Minibinder design against glutathione peroxidase

The target is a glutathione peroxidase from flowering plants (Mesangiospermae).

Target sequence: MGGQSSKSVHEFIVKDAKGNDVNLSQYKGKVLLIVNVASQCGYTDQHYAEMAQLYEKYKDQGLEILAFPCNQFGAQEPGTNEEIQELACNRFKAKYPLFAKIDVNGQKQTPLYKYLKSSKSGLFRESIKWNFTKFLVDKQGNVVGRFTPENTPPGIEKDIKKLLGVASTNE

Starting binder: QSFAERLRRYRDRLPRPPEAAAAVGGDPDEADDIAFFVGLDLFAHFPGLSEREHLAILRDMGYSEAQVERYARWRRRQ

This is the structural model for those sequences.
Amino acid sequence: MGGQSSKSVHEFIVKDAKGNDVNLSQYKGKVLLIVNVASQCGYTDQHYAEMAQLYEKYKDQGLEILAFPCNQFGAQEPGTNEEIQELACNRFKAKYPLFAKIDVNGQKQTPLYKYLKSSKSGLFRESIKWNFTKFLVDKQGNVVGRFTPENTPPGIEKDIKKLLGVASTNE
Amino acid sequence: QSFAERLRRYRDRLPRPPEAAAAVGGDPDEADDIAFFVGLDLFAHFPGLSEREHLAILRDMGYSEAQVERYARWRRRQ
Repeated sequence: MGGQSSKSVHEFIVKDAKGNDVNLSQYKGKVLLIVNVASQCGYTDQHYAEMAQLYEKYKDQGLEILAFPCNQFGAQEPGTNEEIQELACNRFKAKYPLFAKIDVNGQKQTPLYKYLKSSKSGLFRESIKWNFTKFLVDKQGNVVGRFTPENTPPGIEKDIKKLLGVASTNE
Repeated sequence: QSFAERLRRYRDRLPRPPEAAAAVGGDPDEADDIAFFVGLDLFAHFPGLSEREHLAILRDMGYSEAQVERYARWRRRQ
């Protein structure tokens, strides 16, 4: 039993783009991909397109993507929550949740990101280094992976399939 | 917008070394990691520029030879 029953992603409450509370306990039993995003980053178009494809492929098997806009890296997410949501929906066809813009490092970092970085006895404790840093969370709410921006969504698909229980047939 | 203006506007938004350090709470080793990701972002935005041109841009922004070395190694493997 690998889970920490007193600490998991499911214990956190975040704000959606409209400012409403979202309790992450609703995602119990789902595999989560948690990503800090930006609309003006060099990775933006590719990541949003590939996340949309990944979500469509696995949403019915229990994948959820939780996207958190963040302006801390190169000021590449300057808009309001409404502008960011509209762009993600209309231009990038995001059908997974985008949340309110947050800080991921520093004094005002959200409690969720402080937890993500402290997971696995601090193995992931380094500051977030850029836009599109990804955390992978198992069905029990345990953080099991952290991926740098150049690990694009298809590059982590194997890890997602393993957590979902979908067999990889590539031999 | 011209290519030169687009590049200039893009560069003006990127963190210089002091801003990179601030983004990670002043830790110099973590600030060096940001230099690498600035390089990756530059490559994603302007993939038609050569490695030499990318490195020149990073150095002009104030990143040291040591700070750009990780990006240079990564770039040569592409």

All structures and binding changes described here are computed predictions, not laboratory measurements.

Step 1. Asp33Asn, Phe36Leu and Ala44Arg on the binder: predicted binding is down against the starting design. In helix 3, Asn33 still touches target Lys129 but cannot keep the salt bridge, and Leu36 loses a marginal contact with target Glu150. Arg44 reaches target Tyr43 and pairs with Glu150, while neighbouring binder His45 loses its hydrogen bond to the target's Gly42 backbone. The new charge pair apparently does not cover these losses.

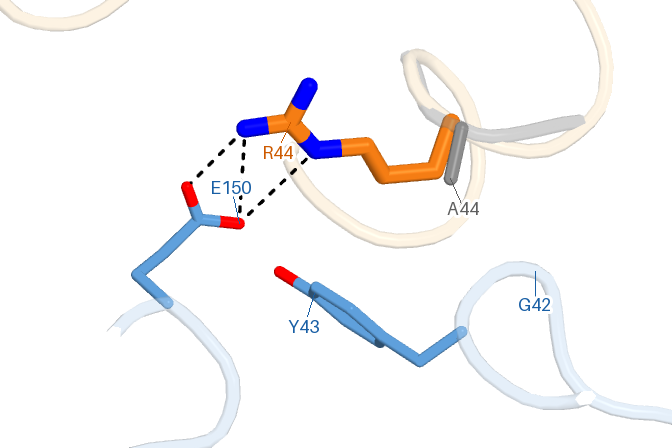
Ala44Arg beside target Gly42, Tyr43 and Glu150, with the old side chain gray, the new one orange and target residues blue. In every panel, a dashed line is a polar contact in that particular model; the description keeps to bonds found in a majority of the models.

Step 2. Following Glu30Leu, Phe36Tyr and Leu40Gln, predicted binding is reduced, so the starting design stays. Binder Glu30 hydrogen-bonds to both the side chain and backbone of target Ser127, whereas leucine merely rests against target Glu126. Binder Tyr36 and Gln40 both gain hydrogen bonds to target Glu150, which suggests that bonds there are a poor trade for those at Ser127.

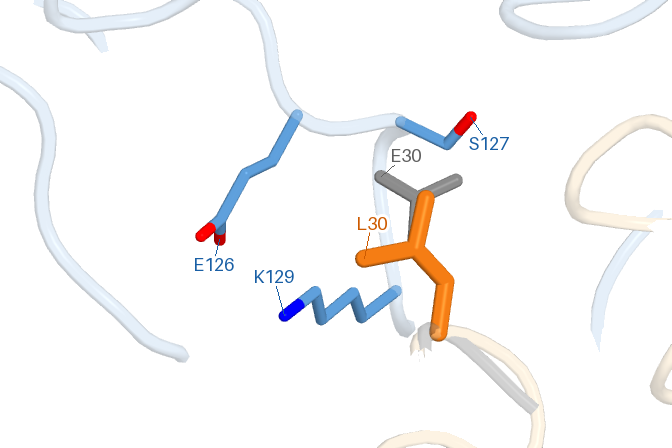
Glu30Leu with target Glu126, Ser127 and Lys129.

Step 3. In silico, Pro18Ala, Phe37Tyr and His54Arg should raise affinity, and all three are carried forward. Binder Tyr37 keeps an aromatic ring against target Lys129, Trp130 and Pro149 and adds a hydrogen bond to Glu150. Binder Tyr10 also gains bonds to target Gly42 and Gln76, as binder His45 lets go of Gly42. Only position 37 of the three makes steady target contact, so it is the likeliest contributor, though it is not tested alone.

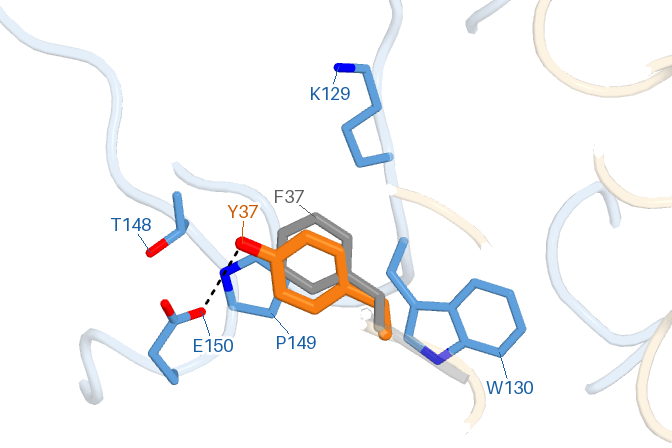
Phe37Tyr among target Lys129, Trp130, Thr148, Pro149 and Glu150.

Step 4. Glu30Arg, Tyr37Lys and Asp41Ile on the binder: predicted binding is sharply down against the best design so far. No reliable complex emerges, leaving only the old contacts to interpret. Binder Asp41 hydrogen-bonds to target Gly42, Gln76 and Trp130, which an isoleucine side chain cannot do. The other mutations remove an acid and an aromatic ring and put positive charges near target Lys129. Any of these could be damaging.

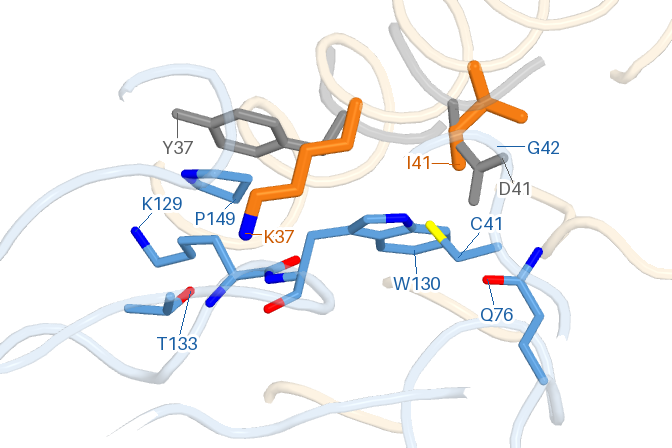
Tyr37Lys and Asp41Ile laid onto the earlier design's pose, near target Gly42, Gln76, Lys129 and Trp130.

Step 5. Following Asp33His and Phe36Leu, modelled binding is reduced, and neither is kept. Binder His33 offers target Lys129 a hydrogen bond in place of a salt bridge, and Leu36 again has no lasting contact. The missing charge is a plausible cause, but Phe36Leu is present both here and in step 1, so it may share responsibility.

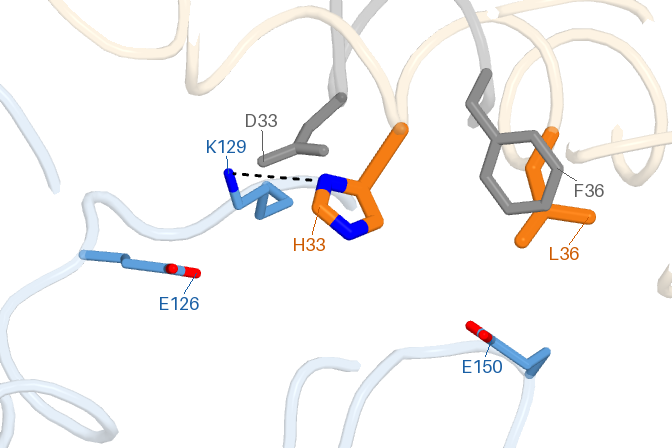
Asp33His and Phe36Leu with target Glu126, Lys129 and Glu150.

Step 6. In silico, Val38Phe and Ser64Thr should raise affinity, and both enter the best design so far. Binder Phe38 lies against target Trp130, as valine does, while Thr64 sits in a loop without steady target contact. The binder shifts: its Val24 gains target Phe73 and Asn105, and its His45 bonds to the target's Gln40 backbone. Meanwhile binder Leu14 and Pro15 leave Trp130, and binder Tyr10 loses its bond to target Gly42. The larger ring may drive this rearrangement, but its effect is not isolated.

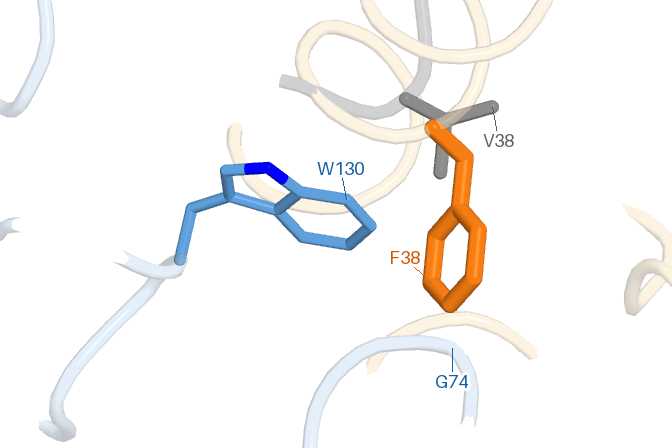
Val38Phe beside target Gly74 and Trp130.

Step 7. Asp33Glu, Tyr37Met and Asp41Tyr on the binder: predicted binding is far below the best design so far, with no trustworthy placement on the target. Glu33 conserves the charge, so suspicion falls more on its companions. Methionine removes the ring lying against target Lys129 and Trp130, and tyrosine is probably too bulky for the polar site that binder Asp41 occupies by target Gly42.

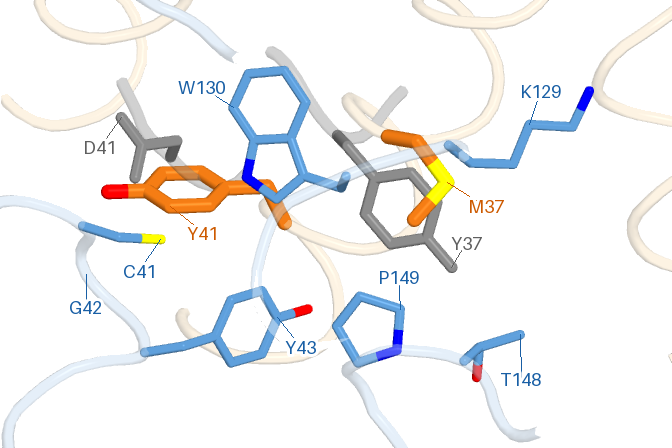
Tyr37Met and Asp41Tyr near target Gly42, Tyr43, Lys129 and Trp130.

Step 8. Following Phe38Val, His45Arg and Arg75Tyr, predicted binding is essentially unaltered, and the step 6 design stays. With valine restored, the pose moves and binder Tyr10, Leu14 and Pro15 recover their lost contacts, while binder Val24 gives up target Phe73 and Asn105. Arg45 only grazes target Gly42, without histidine's bond to target Gln40, and Tyr75 makes no consistent contact. The gains and losses seem to cancel.

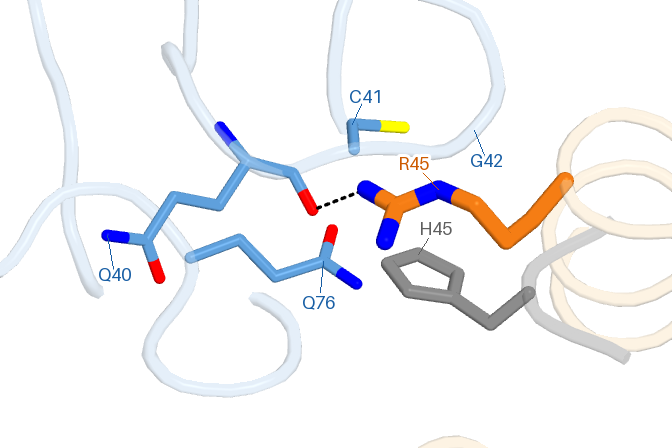
His45Arg with target Gln40, Cys41, Gly42 and Gln76.

Step 9. In silico, Gly25Gln, Asp33Ser and Tyr37Lys should lower affinity greatly, and they are dropped. The bound arrangement is too uncertain to read. Target Lys129 would lose its salt bridge to binder Asp33 and face another lysine in place of an aromatic ring, a likely source of repulsion. Replacing binder Gly25 may also strain its loop.

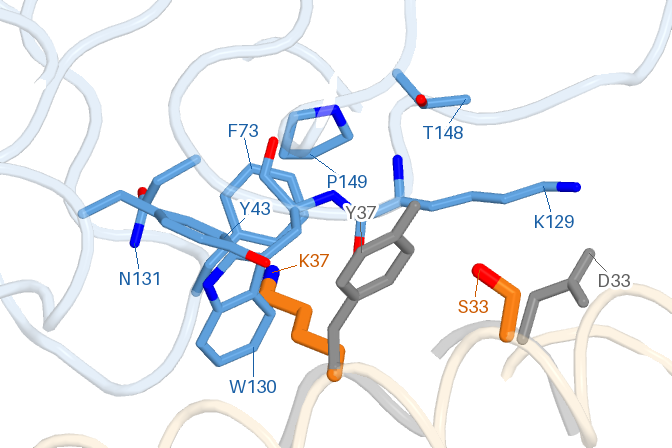
Tyr37Lys and Asp33Ser laid onto the earlier design's pose, near target Lys129, Trp130, Thr148 and Pro149.

Step 10. Phe38Val, Gly39Ala and His45Arg on the binder: predicted binding is up against the best design so far, and all three are kept. Binder Leu14 and Pro15 return to target Trp130 and binder Tyr10 to target Gly42, this time without costing binder Val24 its contacts. Arg45 settles against Gly42, while binder Tyr37 loses its bond to target Glu150. Ala39 has no steady target contact but may stabilize helix 3, since alanine suits helices better than glycine. Step 8 is consistent with that idea, although its Arg75Tyr clouds the comparison.

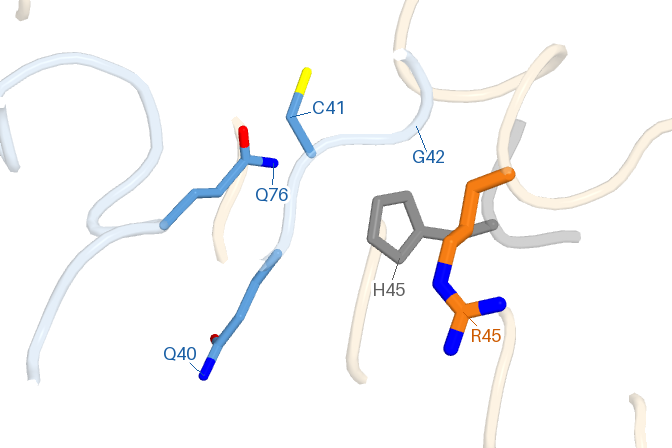
His45Arg beside target Gln40, Cys41, Gly42 and Gln76.

Step 11. Following Val24Phe, Asp27Glu and Ala44Asp, predicted binding is greatly reduced from the step 10 design, and no dependable pose remains. Binder Val24 fits against target Phe73 and Trp130, where phenylalanine may be too large. Ala44 lies against target Gly42, and an acid there could repel nearby target Glu150. Asp27Glu is a milder change to a loop residue that only brushes target Ser127.

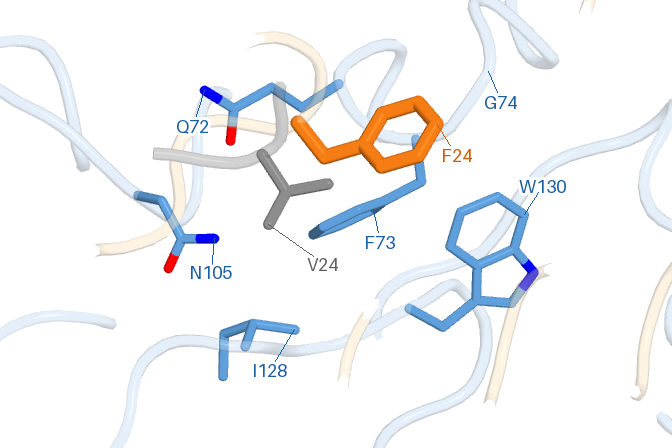
Val24Phe among target Phe73, Asn105, Ile128 and Trp130.

Step 12. In silico, Leu14Gln and Ala23Ile should lower affinity, so neither is retained. Binder Leu14 covers part of target Trp130, whereas polar glutamine hardly engages it. Ile23 gains contact with target Phe73 and a backbone hydrogen bond to target Asn105. Losing nonpolar cover on the tryptophan may outweigh those additions.

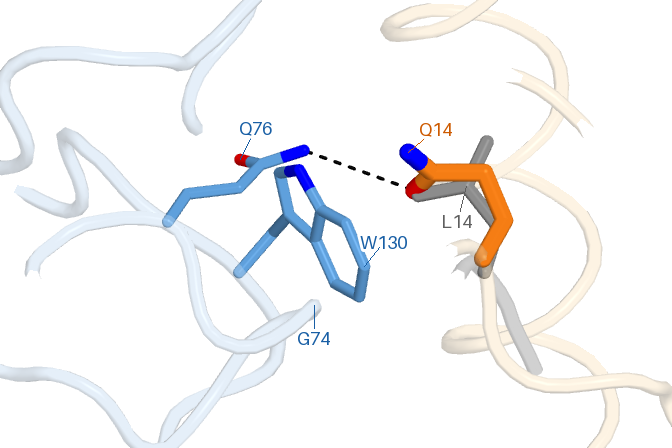
Leu14Gln with target Gly74, Gln76 and Trp130.

Step 13. Arg13Glu, Ile34Lys and Ala44Val on the binder: predicted binding is steeply down against the best design so far, and the binder cannot be placed reliably. Ile34 gives target Lys129 a nonpolar surface, which lysine would replace with a like charge. Branched Val44 may crowd target Gly42. Arg13 only skims the target, though reversing its charge could matter too.

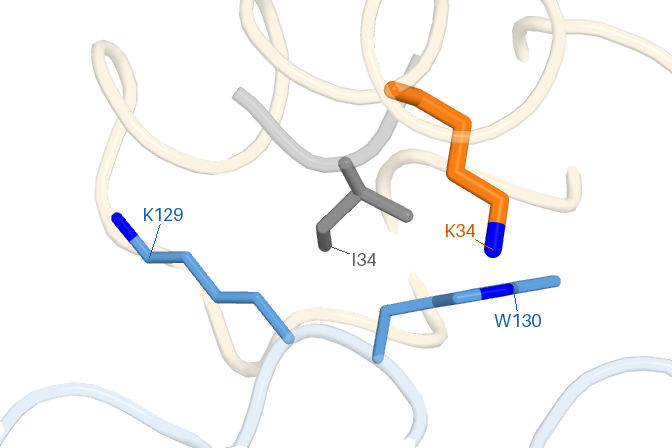
Ile34Lys laid onto the earlier design's pose, beside target Lys129 and Trp130.

Step 14. Following Leu14Phe, Glu30Pro and Val38Ala, computed binding is reduced, and the step 10 design stays. Like leucine in step 2, binder Pro30 touches target Glu126 and forfeits the Ser127 hydrogen bonds. Ala38 still reaches target Trp130, but Phe14 scarcely does and binder Pro15 slips off it. Binder Tyr10 also loses bonds to target Gly42 and Gln76, so the cost is probably spread over several sites.

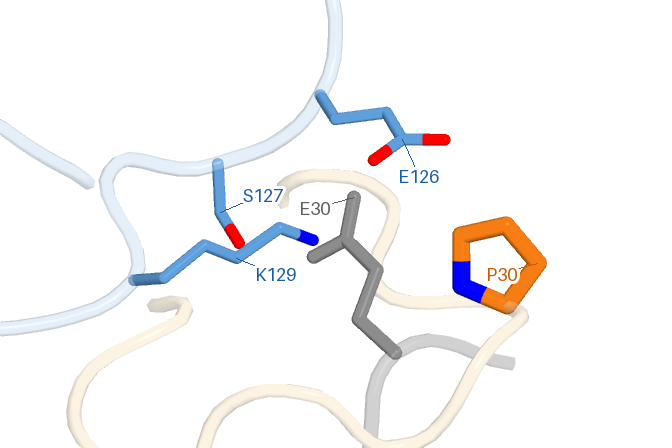
Glu30Pro with target Glu126, Ser127 and Lys129.

Step 15. In silico, Tyr10Phe and Asp33Gln should lower affinity, and neither is kept. Without its hydroxyl, binder residue 10 in helix 1 cannot bond to target Gln76 or the target backbone at Gln40 and Gly42. Gln33 loses the salt bridge to target Lys129, and binder Glu30 takes up that role while losing its bond to the target's Ser127 side chain. Either mutation could explain the decline.

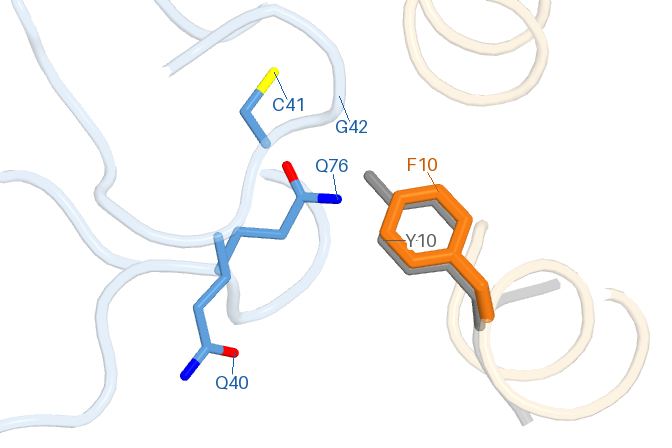
Tyr10Phe with target Gln40, Cys41, Gly42 and Gln76.

The best design overall comes from step 10 and is predicted to bind far better than the start, with a confidently modelled interface. It carries Pro18Ala, Phe37Tyr, Gly39Ala, His45Arg, His54Arg and Ser64Thr.

Final binder: QSFAERLRRYRDRLPRPAEAAAAVGGDPDEADDIAFYVALDLFARFPGLSERERLAILRDMGYTEAQVERYARWRRRQ

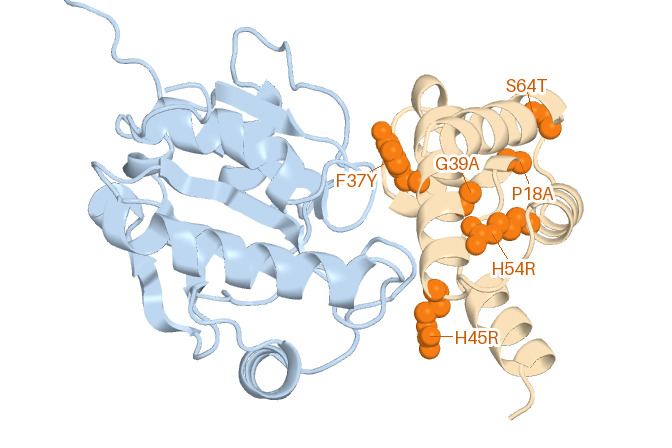
The whole final complex, with the target pale blue, the binder pale orange and side chains that differ from the start as orange spheres.

The predictions favor a binder that surrounds target Trp130 and Lys129 with nonpolar surface: Leu14, Pro15, Val24, Ile34, valine or phenylalanine at 38, and an aromatic ring at 37. They also favor precise polar partners around that patch, with binder Tyr10 and Asp41 facing target Gly42 and Gln76, binder Glu30 facing target Ser127, and binder Asp33 facing target Lys129. Binder position 44 fares best as a small alanine, and alanine at 39 may support the main binding helix.

Because the mutations come in groups, advice on any single position is an inference. On that basis, the predictions argue against lysine at binder positions 34 and 37, removing the acids at 30, 33 and 41, losing the Tyr10 hydroxyl, replacing Leu14, and adding bulk at 24 or 44.